Substitutions in a nanobody against a Spiroplasma thiazole biosynthesis protein

The starting design was a 124-residue nanobody that the modeling could not place on its target with any certainty. That target was the 4-methyl-5(β-hydroxyethyl)-thiazole monophosphate biosynthesis protein of Spiroplasma, or possibly one domain of it. All structures here were computed, and every binding outcome is a prediction drawn from them, not a measurement.

Target sequence: MANVAVFLANGFEETEMVATVDVIRRAESKFKGSFPIVDLVSITDKIQVIGGHNITINADKTISEINFDNYDCFILPGGVPGVPNLMESEVLMKNLKEQASKDKVMAAICAAPQILGKLGLVDNVEVTHYPGSDEFLDKAVKKPHYRAIADGNIITGCSIGGALHFGLQIVDHFTSTEQMLEIQQSLVLNE

Starting nanobody: QVQLQESGGGLVQAGGSLRLSCTVSGRISDNRYMGWFRQAAGKGREFVAAMNWRKGSTYHTDSVKGRFTISKDSAKNTMYLQMNSLKPEDTAVYYCAHENGSLFLEISEGYDNWGQGTQVTVSS

Residues are numbered sequentially along each chain, not by an antibody scheme. Each trial altered the running best, and its substitutions were carried forward only if they improved on it.

Trial 1 changed glycine 101 to proline in the binder's CDR3 loop, and the variant was predicted to underperform the starting design. Proline restricts a backbone that glycine leaves flexible, but neither version had a reliable pose, so contacts could not explain the result.

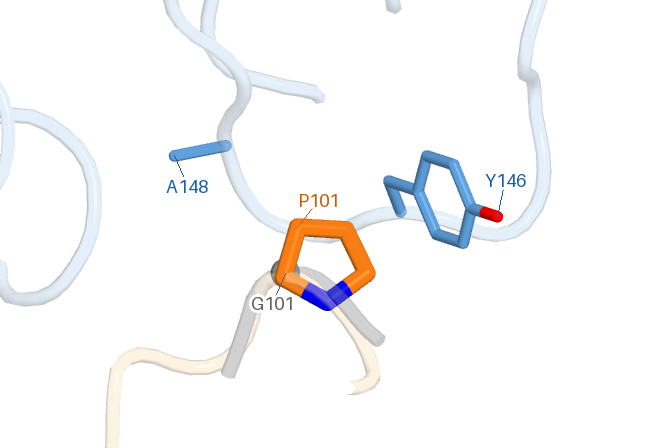
Glycine 101 to proline near target Tyr146 and Ala148, with the old side chain gray, the new one orange and target residues blue. Here and below, any dashes link polar atoms that lie close in one sampled model; the text follows the consensus of the predictions, so the two can differ.

Trial 2, asparagine 100 to threonine in CDR3, gave a far stronger predicted hit and became the running best. The nanobody now had a defined pose, although Thr100 only grazed the target's Tyr146. Its β-branched side chain may have helped indirectly, by shaping the loop.

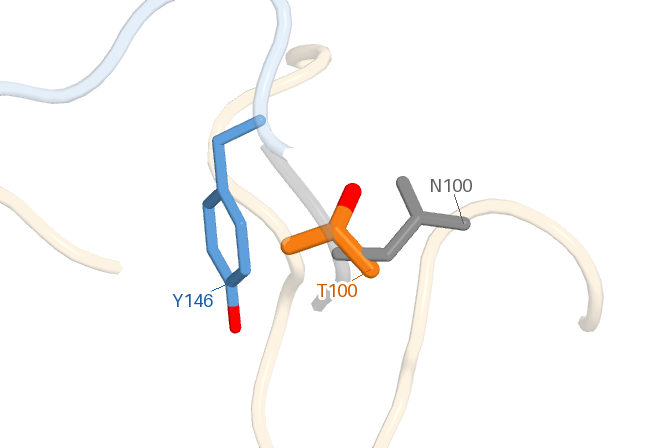
Asparagine 100 to threonine beside target Tyr146.

Trial 3 combined threonine 100 to glutamate with aspartate 112 to asparagine, and the model suggested much looser binding. The pose became uncertain. Binder Asp112, also in CDR3, had hydrogen-bonded to target Tyr146. Neutralizing that acceptor or placing a charge at position 100 could each have been responsible.

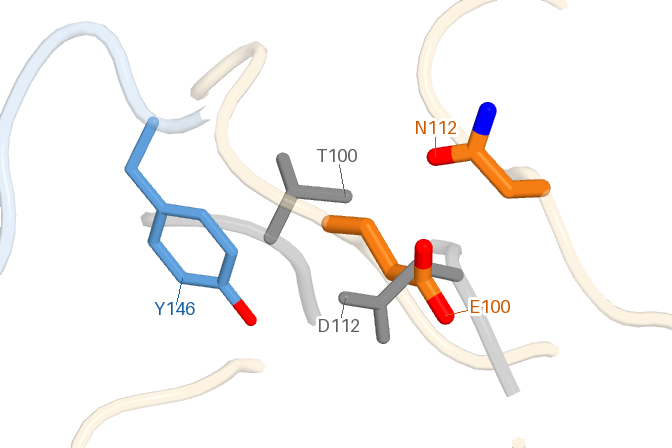
Threonine 100 to glutamate and aspartate 112 to asparagine, with target Tyr146.

In trial 4, the binder with tyrosine 33 to phenylalanine and arginine 54 to lysine was predicted to fall far short of the running best. No dependable pose remained. Tyr33, in CDR1, had packed against and hydrogen-bonded to target Asp172 and Thr177, and phenylalanine lacks its hydroxyl. Arg54, in CDR2, had hydrogen-bonded to target Asn153 and the Gly152 backbone, so both substitutions altered polar partners.

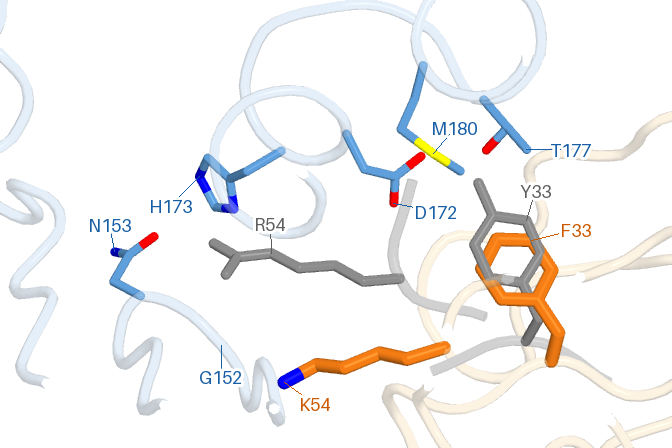
Tyrosine 33 to phenylalanine and arginine 54 to lysine, with target Gly152, Asn153, Asp172 and Thr177.

Trial 5, arginine 54 to proline with threonine 100 to tryptophan, produced a much weaker predicted hit. It too could not be placed reliably. Proline cannot donate arginine's hydrogen bonds, and tryptophan may have been too bulky to replace a small threonine, but their effects could not be separated.

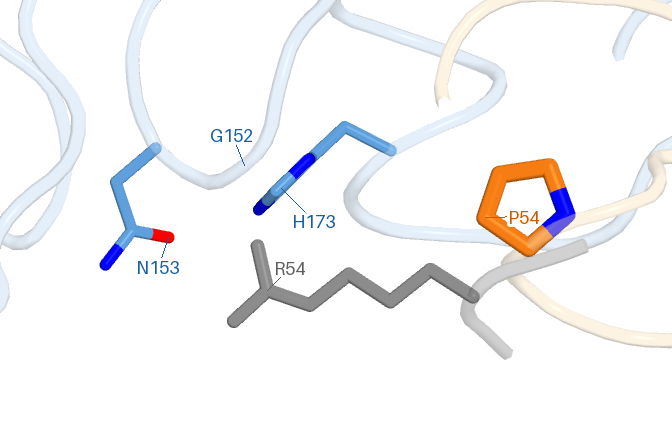
Arginine 54 to proline, with target Gly152, Asn153 and His173.

Trial 6 changed glutamate 106 to arginine in CDR3, which loosened modeled binding. Glu106 had made no lasting contact, whereas arginine lay against target Leu181 and hydrogen-bonded to its backbone. Binder Ser102 and Leu103 also reached target His165. However, binder Asn31 and Tyr33 lost hydrogen bonds to Gly152 and Thr177 respectively, and binder Lys55 lost its salt bridge with Asp172. Those losses apparently outweighed the gains.

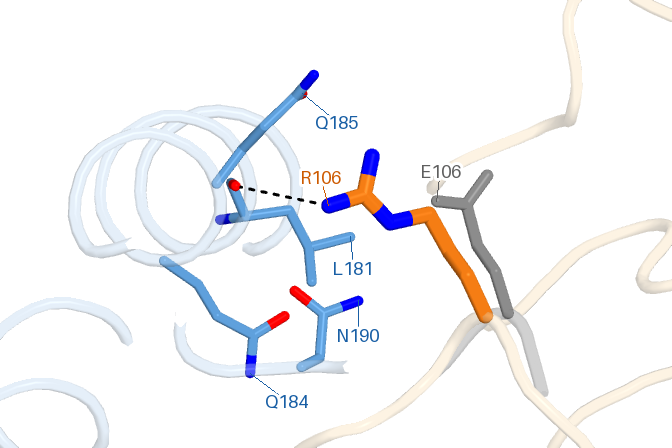
Glutamate 106 to arginine, with target Leu181, Gln184, Gln185 and Asn190.

In trial 7, the binder with asparagine 52 to lysine and isoleucine 107 to arginine was predicted to outbind the running best, and replaced it. In CDR2, Asn52 had only brushed target Asp172, while lysine formed a salt bridge with it and a hydrogen bond to its backbone. In CDR3, a faint contact with target Asn190 gave way to a hydrogen bond from Arg107 to the Glu191 backbone. Binder Asp30 also ceased to crowd the similarly charged target Asp151. Long, basic side chains plausibly suited these acidic spots, though neither substitution was tested alone.

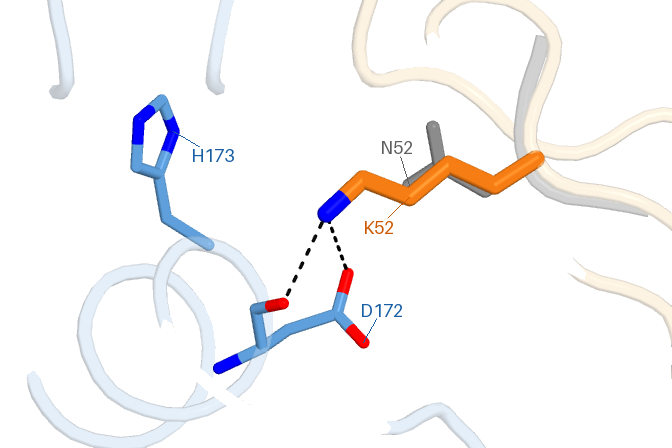
Asparagine 52 to lysine, with target Asp172 and His173.

Trial 8, tyrosine 33 to proline with leucine 105 to isoleucine, gave a far weaker predicted hit. The pose was no longer trustworthy. Proline removed the ring and hydroxyl that had engaged target Asp172 and Thr177, while isoleucine reshaped a CDR3 side chain that had rested on target Leu181.

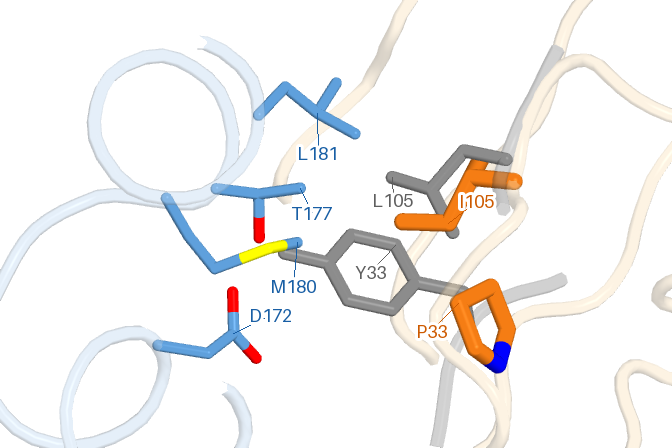
Tyrosine 33 to proline and leucine 105 to isoleucine, with target Asp172, Thr177, Met180 and Leu181.

Trial 9 paired leucine 103 to tyrosine with arginine 107 to glutamate, and modeled binding loosened greatly. No clear pose survived. Leu103, in CDR3, had nestled among target Leu168, Gln169, Asp172 and Met180, where tyrosine may not have fitted. Glutamate at 107 could also have been repelled by target Glu191.

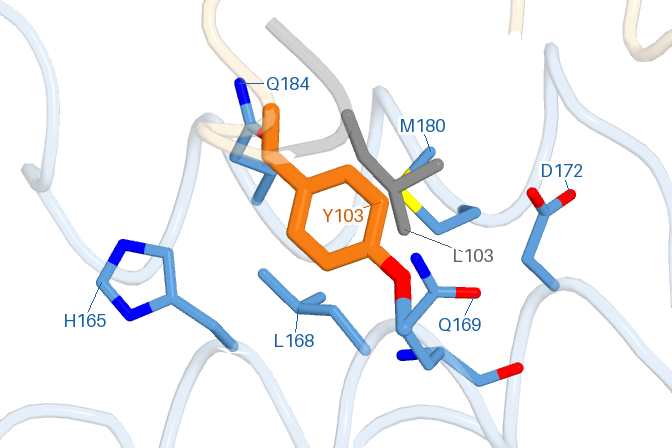
Leucine 103 to tyrosine, with target Leu168, Gln169, Asp172 and Met180.

In trial 10, the binder with serine 29 to lysine and leucine 103 to lysine was expected to underperform the running best by a wide margin. Its placement was uncertain. Ser29, in CDR1, had hydrogen-bonded to target Asp151 and the Ala150 backbone. Burying a charge in leucine's partly hydrophobic seat would be costly, although the substitution at 29 may have contributed.

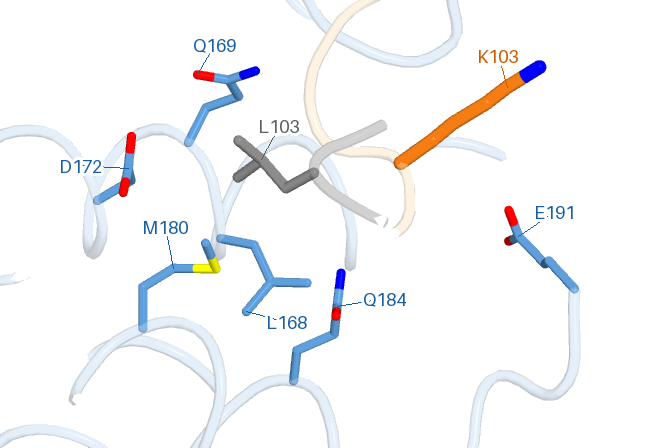
Leucine 103 to lysine, laid onto the earlier design's pose, with target Leu168, Gln169, Asp172 and Met180.

Trial 11, serine 29 to isoleucine with arginine 32 to lysine, yielded a predicted hit comparable to the running best and was not kept. Ile29 traded serine's hydrogen bonds for packing on target Glu126. Lys32, also in CDR1, preserved the salt bridge with Glu126 and the contact with Ile149, but lost the hydrogen bond to Tyr146. This edge of the interface seemed fairly tolerant.

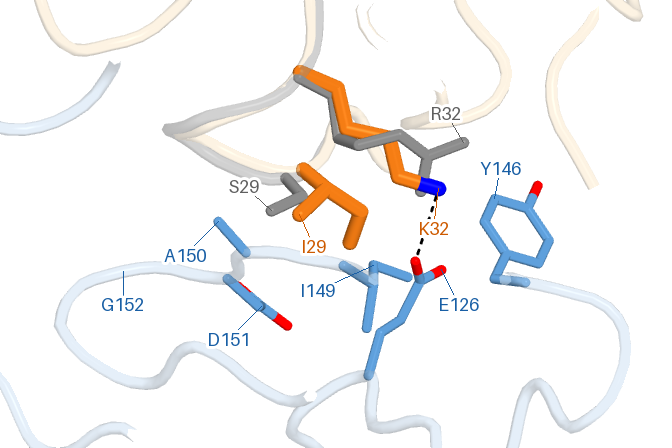
Serine 29 to isoleucine and arginine 32 to lysine, with target Glu126, Tyr146, Ile149 and Asp151.

Trial 12 combined glycine 101 to proline with glutamate 106 to arginine, and the model indicated tighter binding, making this the running best. Pro101 kept glycine's backbone hydrogen bond to target Gln169 and added ring packing on Tyr146 and Ile149. Arg106 lay on target Leu181, and binder Leu105 reached Met180, while binder Arg27, Arg32 and Asp112 each gave up a contact. Both substitutions had fared worse alone in earlier designs, so their value apparently depended on each other or on the intervening changes.

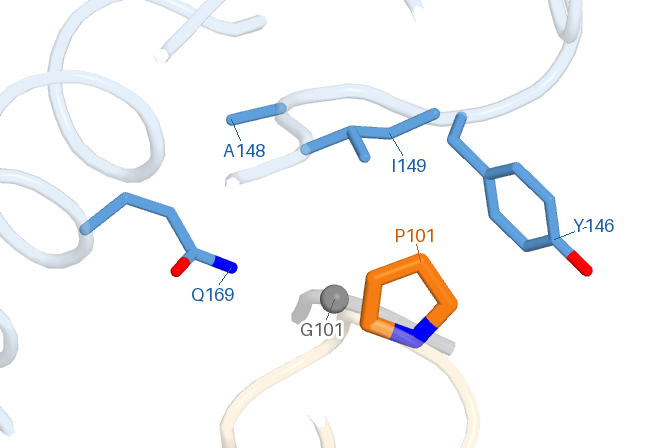
Glycine 101 to proline, with target Tyr146, Ala148, Ile149 and Gln169.

In trial 13, the binder with arginine 54 to glycine and serine 108 to glutamate was predicted to outbind the running best, and both substitutions were kept. Arg54 had by then lost its earlier partners, and neither position held a persistent target contact before or after. The contacts did not explain this gain.

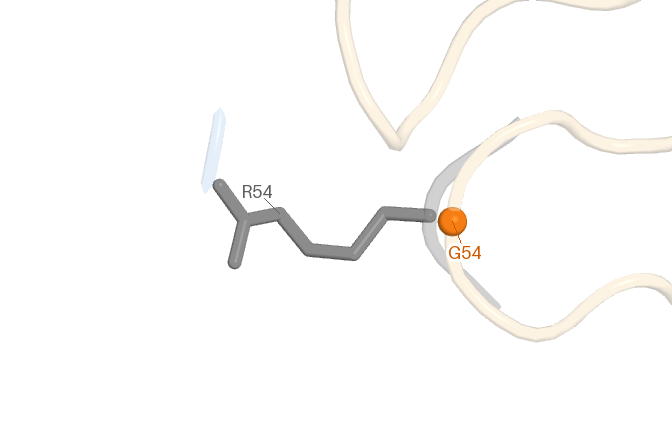
Arginine 54 to glycine, with no target residue close enough to be drawn.

Trial 14, serine 57 to asparagine with arginine 107 to lysine, gave a predicted hit on a par with the running best, which stayed in place. In CDR2, serine's hydrogen bonds to target Thr177 were exchanged for one from asparagine to the Thr175 backbone. Lys107 retained the hydrogen bond to the target's Glu191 backbone but not the packing. Similar chemistry seemed to serve at both sites.

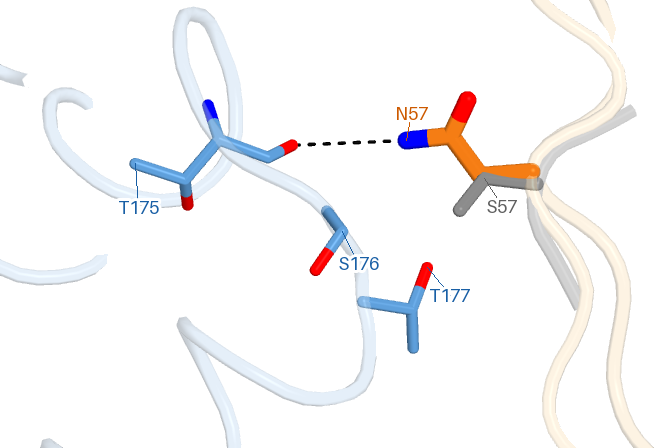
Serine 57 to asparagine, with target Thr175, Ser176 and Thr177.

Trial 15 changed tyrosine 59 to lysine in CDR2, which greatly loosened modeled binding. Tyrosine had spread across target Thr177, Glu178 and Leu181. Lysine still touched the latter two and gained a salt bridge with Glu178, but left Thr177. An exposed ion pair was probably poor compensation for a broad aromatic face.

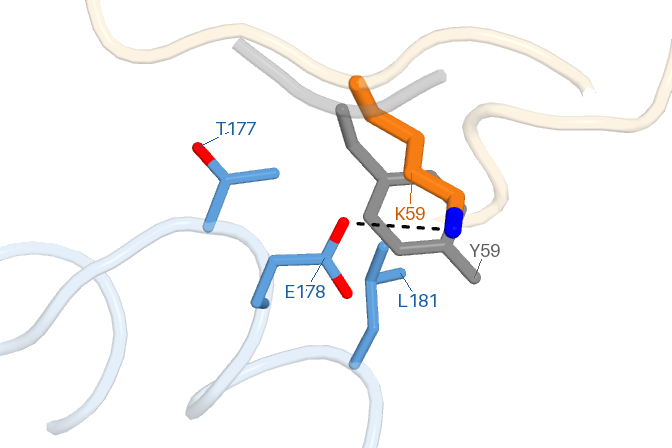
Tyrosine 59 to lysine, with target Thr177, Glu178 and Leu181.

In trial 16, the binder with tyrosine 59 to arginine was predicted to fall far below the running best. It had no settled pose. Both basic replacements had now been tested alone, suggesting that this helical patch favored tyrosine's ring over a charge complementary to target Glu178.

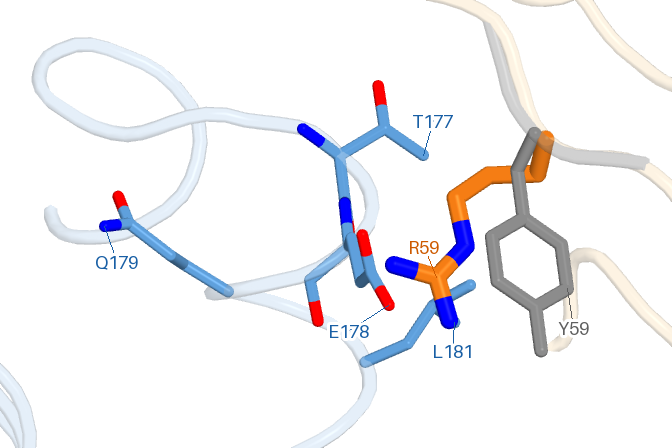
Tyrosine 59 to arginine, laid onto the earlier design's pose, with target Thr177, Glu178 and Leu181.

Trial 17, lysine 52 to asparagine with proline 101 to glycine, made a much weaker predicted hit. Asn52 hydrogen-bonded to target Asp172 but could not form a salt bridge. Gly101 merely skimmed the surface, without proline's packing or the hydrogen bond to Gln169. Binder Tyr33 and Tyr59 also lost contacts with Thr177, and binder Asp30 again approached target Asp151. The two reversions together appeared to unsettle all three loops.

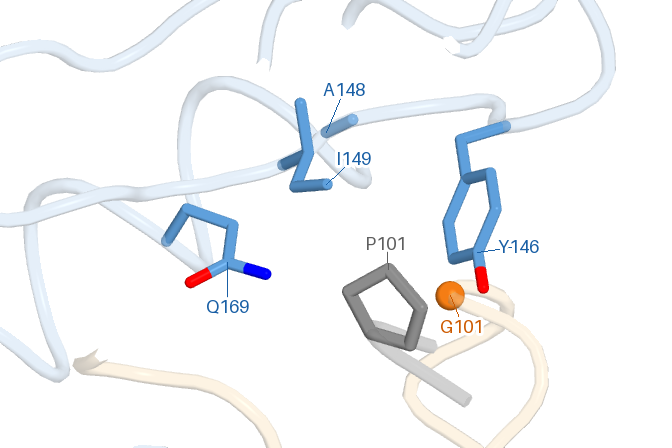
Proline 101 to glycine, with target Tyr146, Ala148, Ile149 and Gln169.

Trial 18 paired serine 29 to glycine with leucine 103 to isoleucine, and the model suggested far looser binding. Ser29 had been touching the target only lightly, and glycine made no sustained contact. Ile103 kept most of leucine's partners but not Asp172. Binder Lys52 lost its hydrogen bond to the Asp172 backbone, and binder Leu105 left Met180. Isoleucine's different branching may have shifted the fit, though added flexibility at 29 could also have mattered.

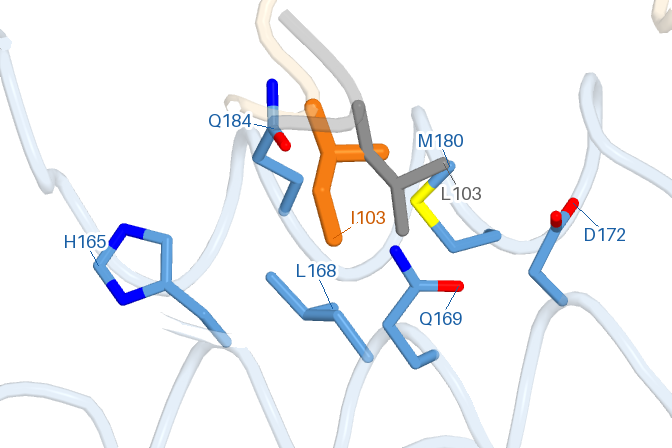
Leucine 103 to isoleucine, with target Leu168, Gln169, Asp172, Met180 and Gln184.

The best design overall came from trial 13. It carried Lys52, Gly54, Thr100, Pro101, Arg106, Arg107 and Glu108, had a well-defined modeled interface, and was predicted to bind far better than the start.

Final nanobody: QVQLQESGGGLVQAGGSLRLSCTVSGRISDNRYMGWFRQAAGKGREFVAAMKWGKGSTYHTDSVKGRFTISKDSAKNTMYLQMNSLKPEDTAVYYCAHETPSLFLRREEGYDNWGQGTQVTVSS

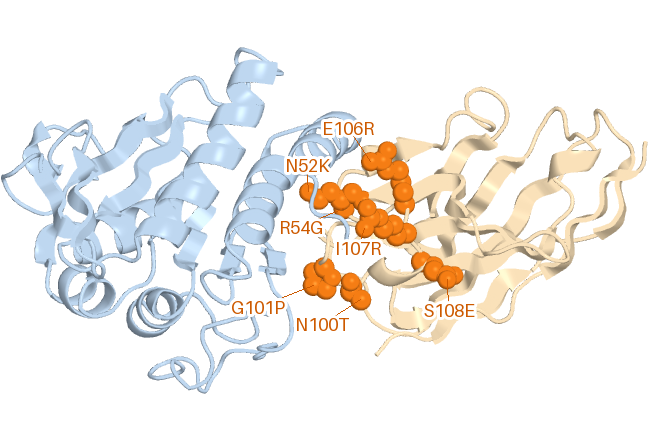
The final complex, with the target pale blue, the binder pale orange and side chains that differ from the start as orange spheres.

For this target, the predictions favored a CDR3 that laid nonpolar side chains along the helices and neighboring loops. Binder Leu103 sat against Leu168 and Met180, Phe104 against Gln184 and Leu189, Leu105 against Met180 and Leu181, and Pro101 against Tyr146 and Ile149. Threonine at 100 supported the pose, and Arg106, in this background, added packing on Leu181. Around that core they favored binder Tyr33 on Asp172 and Thr177, Tyr59 across Thr177 to Leu181, and a hydrogen-bonding residue at 57. Basic binder residues met the acidic rim: Lys52 at Asp172, Arg27 at Asp151, and arginine or lysine at 32 and 107, facing Glu126 and Glu191.

The predictions argued most directly against trading Tyr59 for a basic residue, even one that gained a salt bridge. They also disfavored replacing Tyr33, Thr100 or Leu103, or reverting Lys52 and Pro101, although that evidence came from paired substitutions.